# Fitting a minibinder to UTP--glucose-1-phosphate uridylyltransferase

UTP--glucose-1-phosphate uridylyltransferase is the enzyme that makes UDP-glucose. The site considered here combines an exposed β-strand, a helix rich in charged residues and a small hydrophobic patch.

Target sequence: MAAINTKVKKAVIPVAGLGTRMLPATKAIPKEMLPLVDKPLIQYVVNECIAAGITEIVLVTHSSKNSIENHFDTSFELEAMLEKRVKRQLLDEVQSICPPHVTIMQVRQGLAKGLGHAVLCAHPVVGDEPVAVILPDVILDEYESDLSQDNLAEMIRRFDETGHSQIMVEPVADVTAYGVVDCKGVELAPGESVPMVGVVEKPKADVAPSNLAIVGRYVLSADIWPLLAKTPPGAGDEIQLTDAIDMLIEKETVEAYHMKGKSHDCGNKLGYMQAFVEYGIRHNTLGTEFKAWLEEEMGIKK

Starting minibinder, 75 residues: MTFYFEGRVLEILPIKDDEEYEGEYTDDDLVIVDILHENKIISVIKKAGETKGIFVGNDVVLEIANGKTKVTLKQ

Predicted complex (target, then binder):
């Protein structure tokens, strides 16, 4: 396919930093570096961005709680060395799959103050431009959709055509764990988008405005930047991206986009295990043998 | 659309772990350049040859344009 010349060329990917680890230096990796079959999770989301026409990818990480100070003492030196090593490994993994026209940058935030803060930290390198935001612990199933035409790619095209920010959603059974959109009861089919009138973070079931949960894919107009800068801390003293999106809705049209295909929540153990099996059985070179082995182990023959 | 911002070089490190390099770096080897801009550290990837004349502690301008970055000494 010819290169896509779109208005949205930049993506922000918030990456979890090292968590607290016991000393001596127990090896820890960010969850985005966990393999899904033969590639780390971060490579799947970077590939998704590249397929959608993104040319500038900004990884946002944070320091551990113990290394956020303006100065270090001896007890923090090991944590700083581990963070540097993880940074090098992450950048190497991502750079290794990027074509020459795609650049990777990393911005390190000092204290984790929520997703909104992580996105705002990328503002200096993104500039006052529209931006895609991709949460890397959710993988969009590449066997169930076309990364170059569906989902993020389609959201970017729709933004180019309408100027309306696009927020990916999917129906969920348990709304209490997610940011939930309000579309005034309008039903969406996969690939459709409609204006939103609000977003509620982790609503109680009896007051949830819908069963449509945000899937961690956003295409946001440049007007998001001053709104993020003004967003006060919310729950847990964290700056919420959904609060800034609520302010954006008051100023301009923002659409909810119904995801095509399937998502995998690799941010929890069961979701990761299920994704691993599903990707394993469909893997181009390993899938047939892995599936046959799995069916025999489970007593499923034919 | 070209963006410029100023910062100070905090570190220049090879992207590969030291265990993978047993000799001196070539101009084509990749390095990570850490630039302090206000309270953030911005990391970019350059060929080592592109960092000639740029050292830790230097004030630099980072140019971002058309999917590419360029680091130059601040005049």
């Amino acid at each position: 396919m010819a290169a896509i010349n779109t208005k949205v060329k930049k993506a922000v990917i918030p990456v979890a930093g090292l968590g607290t680890r016991m000393l001596p230096a127990t090896k820890a990796i960010p969850k985005e570096m966990l393999p899904l079959v033969d590639k780390p999770l971060i490579q799947y989301v970077v590939n998704e961005c590249i397929a959608a026409g993104i040319t500038e990818i900004v990884l946002v990480t944070h320091s551990s709680k113990n290394s956020i100070e303006n100065h270090f003492d001896t007890s923090f030196e090991l944590e700083a060395m581990l963070e540097k090593r993880v940074k090098r490994q992450l950048l190497d993994e991502v750079q290794s799959i990027c074509p020459p026209h795609v650049t990777i940058m990393q911005v390190r935030q000092g204290l984790a103050k929520g997703l909104g803060h992580a996105v705002l930290c990328a503002h200096p390198v993104v500039g006052d431009e529209p931006v895609a935001v991709i949460l890397p612990d959710v993988i969009l199933d590449e066997y169930e959709s076309d990364l170059s035409q569906d989902n993020l790619a389609e959201m970017i095209r729709r933004f180019d055509e309408t100027g309306h920010s696009q927020i990916m959603v999917e129906p969920v059974a348990d709304v209490t764990a997610y940011g939930v959109v309000d579309c005034k009861g309008v039903e969406l089919a996969p690939g459709e988008s409609v204006p939103m009138v609000g977003v509620v973070e982790k609503p109680k079931a009896d007051v949830a405005p819908s069963n449509l949960a945000i899937v961690g894919r956003y295409v946001l107009s440049a007007d998001i930047w001053p709104l993020l800068a003004k967003t006060p801390p919310g729950a847990g003293d964290e700056i919420q991206l959904t609060d800034a999106i609520d302010m954006l809705i008051e100023k301009e049209t923002v659409e909810a986009y119904h995801m095509k295909g399937k998502s995998h929540d690799c941010g929890n153990k069961l979701g990761y295990m299920q994704a691993f099996v599903e990707y394993g059985i469909r893997h181009n070179t390993l899938g047939t043998e892995f599936k046959a082995w799995l069916e025999e182990e489970m007593g499923i023959k034919k | 659309m070209t963006f410029y911002f100023e910062g100070r070089v905090l570190e220049i490190l090879p992207i590969k772990d030291d265990e993978e390099y047993e000799g001196e770096y070539t101009d084509d080897d990749l390095v990570i350049v850490d630039i302090l801009h206000e309270n953030k550290i911005i990391s970019v990837i350059k060929k080592a040859g592109e960092t000639k004349g740029i050292f830790v502690g230097n004030d630099v301008v980072l140019e971002i344009a058309n999917g590419k970055t360029k680091v130059t000494l601040k005049q």

Each design makes substitutions in the parent, the best binder so far, and is ranked against it. All structures and binding effects are computed rather than measured, so they may be mistaken.

## The charged helix and the central strand

Problem: Does D34A, in the binder's second strand, favor or disfavor binding?

Solution: It is predicted to disfavor binding strongly, so the parent stays. D34 forms a salt bridge with K87 on the target's helix. Alanine cannot pair with that charge, which may be why the design has no reliable placement on the target.

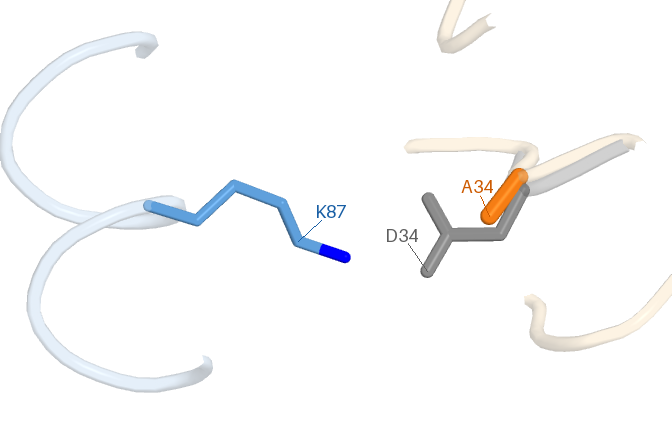
D34A overlaid on the parent's pose near target K87, with the old side chain gray, the new one orange and target residues blue. Each close-up shows one of several predicted models, with close polar atoms joined by dashes; the text follows the consensus of the predictions, so the two can differ.

Problem: With E11Q and S43M, is binding increased, decreased or unchanged?

Solution: Predicted binding is greatly decreased, and both are dropped. In the parent, first-strand E11 pairs with target K84, while third-strand S43 makes a backbone hydrogen bond with target Q106. The design fails to dock convincingly. Glutamine removes a charge and methionine may crowd the paired strands, so either could be responsible.

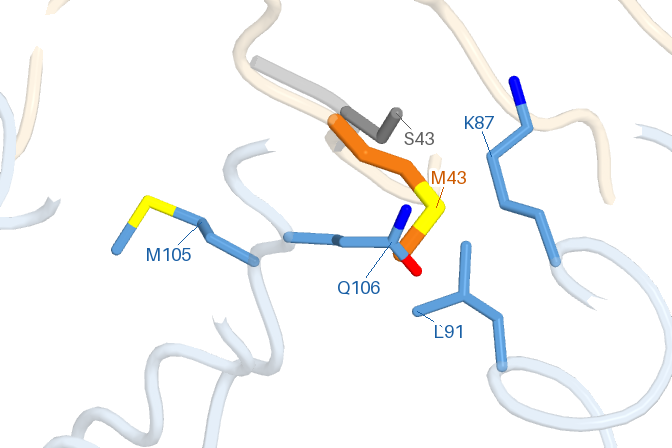
S43M superimposed on the parent's pose, among target K87, L91, M105 and Q106.

## Around the hydrophobic patch

Problem: Is F3V, in the first strand, likely to strengthen binding?

Solution: Yes, the predicted gain is large, and this design becomes the parent. F3 lies against target V126, G127 and E129, whereas valine meets V125. A compact side chain may suit the patch better than a ring reaching toward the acidic loop. Elsewhere, binder D17 gains a salt bridge to target R88 and the binder's N66 backbone bonds to target E56, though binder K16 loses its packing against target D92.

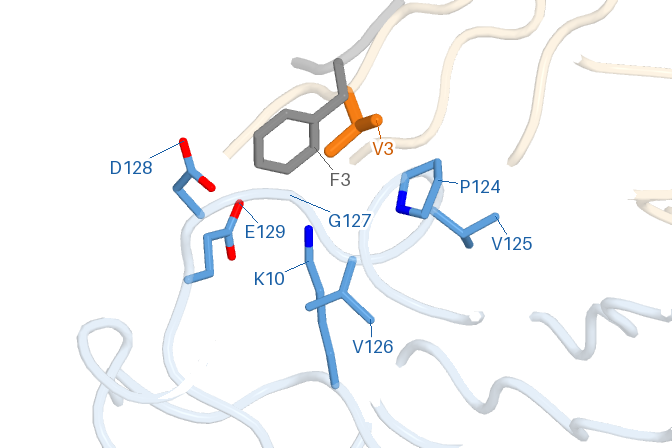
F3V beside target K10 and the stretch from P124 to E129.

Problem: Do P14W, K40H, A65K and T69S together favor binding?

Solution: They disfavor it heavily in the prediction, and none is kept. Binder position 14 retains its backbone bond to target R88. Third-strand H40 still touches target V107 and C121 but loses Q109 and P124. K65 gives up a faint contact with target E56, and fifth-strand S69 leaves target M105, only grazing T103. Backbone bonds from binder K16 and N66 also disappear. Thinner packing is a plausible cause, but no substitution can be singled out.

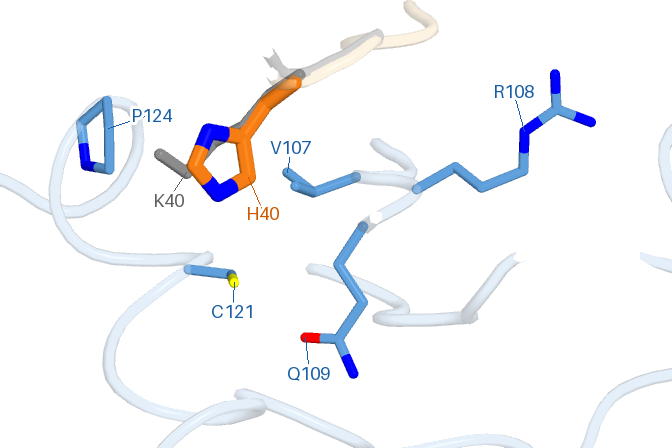
K40H with target V107, R108, Q109, C121 and P124.

## The paired strands and their flanks

Problem: Does S43F leave binding increased, decreased or unchanged?

Solution: Sharply decreased, by prediction, so serine stays. The parent's S43 bonds to target Q106 backbone to backbone, while the phenylalanine design finds no dependable binding position. Phenylalanine has the same backbone groups, so the likely trouble is bulk, which would also fit the earlier methionine design.

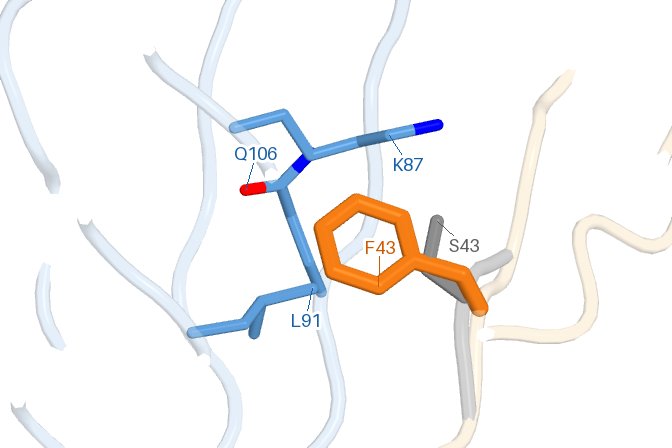
S43F placed on the parent's pose, near target K87, L91 and Q106.

Problem: Are E11D, D34L, I64W and T69R likely to strengthen binding?

Solution: No, they are expected to weaken it greatly, and the parent stands. They shorten the acid paired with target K84 and remove the one paired with K87. They also put a large ring where binder I64 meets target M105 and V125, and a charge where binder T69 meets M105. No trustworthy complex emerges to show which matters most.

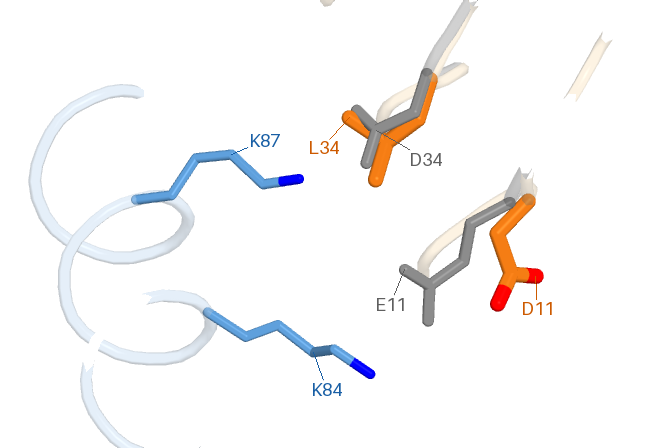
E11D and D34L overlaid on the parent's pose, with target K84 and K87.

Problem: Is binding favored or disfavored by I15Q and I41D?

Solution: Modelled binding is strongly disfavored, and neither is retained. In a binder loop, I15 rests against target L91 and D92. Glutamine keeps the D92 contact but trades packing against L91 for a hydrogen bond to its backbone. Third-strand D41 preserves the backbone bond with target R108 and adds a salt bridge to it, while binder L13 loses its packing against target K84. The new polar contacts may not repay the lost hydrophobic ones, since polar groups must shed water to pair.

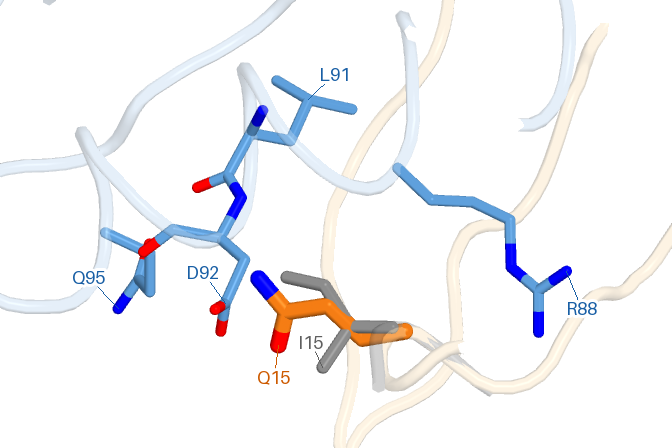
I15Q among target R88, L91, D92 and Q95.

## The surface around target P124

Problem: How does K40L affect binding: is it increased, decreased or unchanged?

Solution: Predicted binding is increased, and L40 joins the parent. Leucine touches the same target residues as lysine, namely V107, Q109, C121 and P124, and binder K16 regains its packing against target D92. This largely nonpolar spot probably prefers a side chain that covers it without bringing a charge.

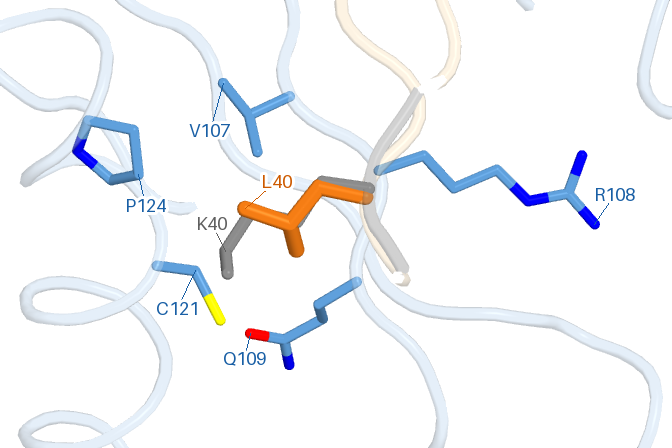
K40L beside target V107, R108, Q109, C121 and P124.

Problem: Are F5V and P14Y, both in the first strand, likely to strengthen binding?

Solution: Yes, the prediction improves, and both carry forward. F5 contacts target P124 and V125, whereas valine keeps only V125. Tyrosine makes the same backbone bond to target R88 as proline. These contacts do not explain the gain, and neither substitution can take sole credit.

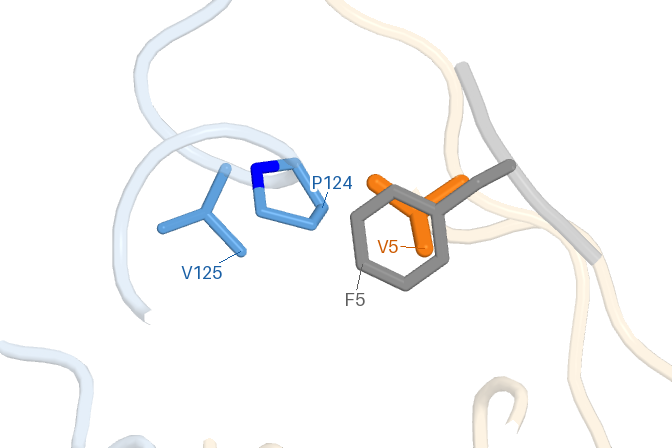
F5V next to target P124 and V125.

Problem: Do E11R, L13F, L40I and I64W favor or disfavor binding?

Solution: They are computed to disfavor it severely, leaving the parent in place. E11R turns an attraction to target K84 into a likely repulsion, and L13F enlarges a residue that skims the same lysine. L40I moves a side-chain branch beside target V107 and C121, while I64W adds bulk at target M105 and V125. The design cannot be placed reliably, so the cause remains open.

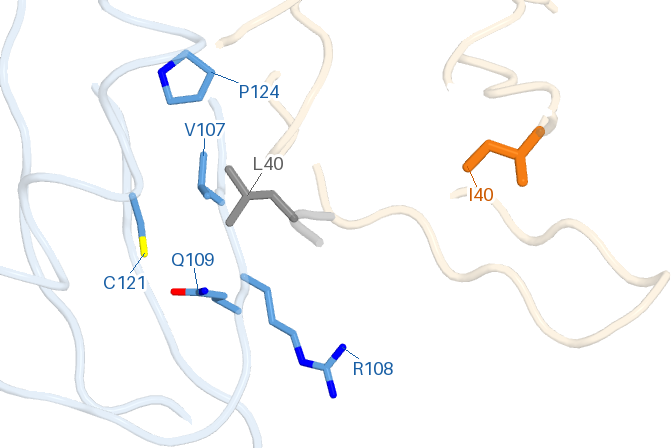
L40I superimposed on the parent's pose, with target V107, R108, Q109, C121 and P124.

## The helix face and the rim

Problem: With L30E, in the second strand, does binding rise, fall or hold steady?

Solution: It is predicted to fall, so leucine stays. L30 leans against target Q95, and glutamate keeps that contact while adding a hydrogen bond. The cost of partly burying a charge may outweigh the new bond.

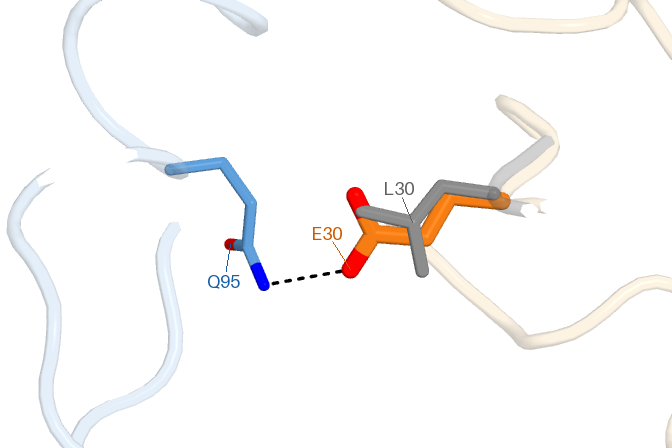
L30E beside target Q95.

Problem: Is A65S, in the fourth strand, likely to strengthen binding?

Solution: No, the predicted effect is about neutral, and the parent keeps alanine. Both side chains only brush target E56, so the added hydroxyl appears to have little to do.

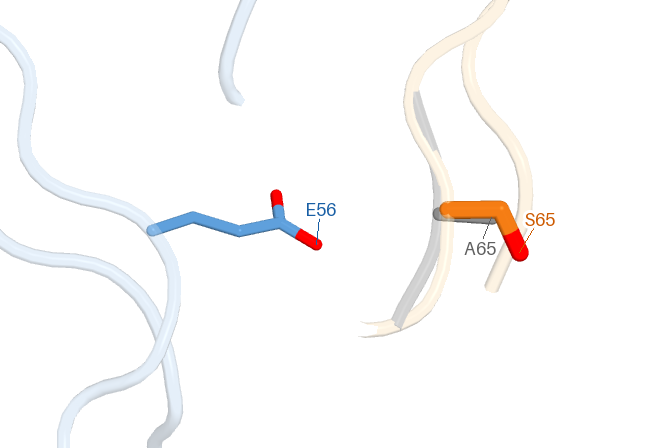
A65S near target E56.

Problem: Does the second-strand pair I32Y and D34E favor binding?

Solution: It disfavors modelled binding, and both are set aside. I32 sits against target R88 and L91, whereas tyrosine meets K87 and L91. E34 preserves the salt bridge to target K87. Binder I42 gains contact with target V107 and binder S43 bonds to target K87, but the backbone bond between binder G67 and target T103 is lost. The larger side chains may shift how the binder sits.

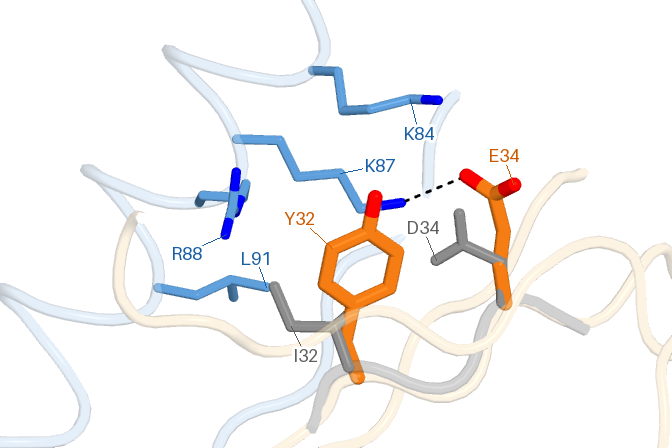
I32Y and D34E with target K84, K87, R88 and L91.

Problem: With M1S, D18P, N39D and I41Q, is binding increased, decreased or unchanged?

Solution: Increased, according to the prediction, and all four are kept. At the binder's tip, S1 replaces methionine's packing against target E129 with backbone and side-chain hydrogen bonds. In the binder's loops, P18 still only grazes target R88, and D39 stays in light contact with target R108 while leaving Q109. Q41 retains the backbone bond with target R108. The bonds to E129 may help, but their share is not isolated.

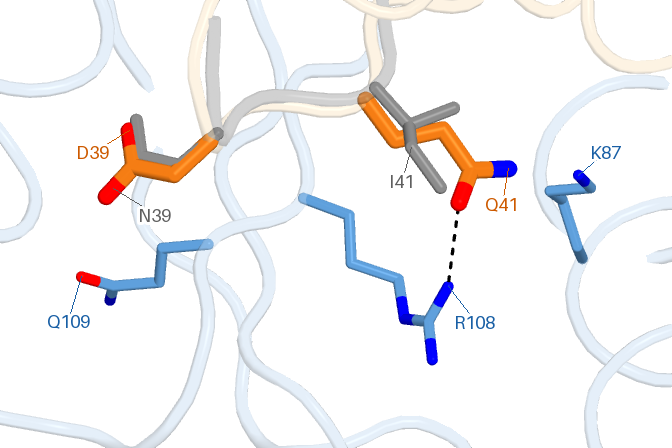
I41Q and N39D with target K87, R108 and Q109.

## What the target wants

The best design overall carries M1S, F3V, F5V, P14Y, D18P, N39D, K40L and I41Q. It ranks far above the start, and its interface is predicted with confidence.

Final sequence: STVYVEGRVLEILYIKDPEEYEGEYTDDDLVIVDILHEDLQISVIKKAGETKGIFVGNDVVLEIANGKTKVTLKQ

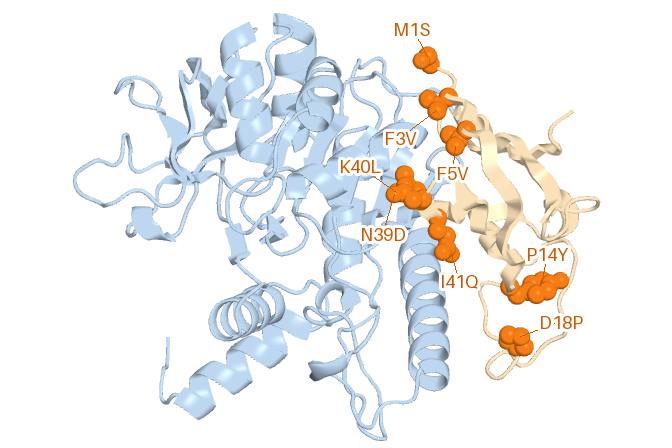
The final complex, with the target pale blue, the binder pale orange and side chains that differ from the start shown as orange spheres.

The predictions favor a binder whose third strand pairs with target R108 and Q106 through the backbones of positions 41 and 43, with a small side chain at 43. Beside it, they favor aliphatic residues: valines at binder positions 3 and 5 against target V125, and leucine at 40 against target V107, C121 and P124. Binder V44, I64 and T69 cover target M105.

Along the helix, the favored designs keep acids at binder positions 11 and 34, facing target K84 and K87. They also keep nonpolar side chains at 15, 30 and 32, around target L91 and Q95. At the rim, a small polar residue at binder position 1 can bond to target E129.

The predictions argue against removing the acid at binder position 34, adding bulk at 43 or placing a negative charge at 30. Tryptophan at 64 and glutamine at 15 are also suspect, though they appear only alongside other substitutions. An extra hydrogen bond is not reason enough to give up a well-placed hydrophobic side chain.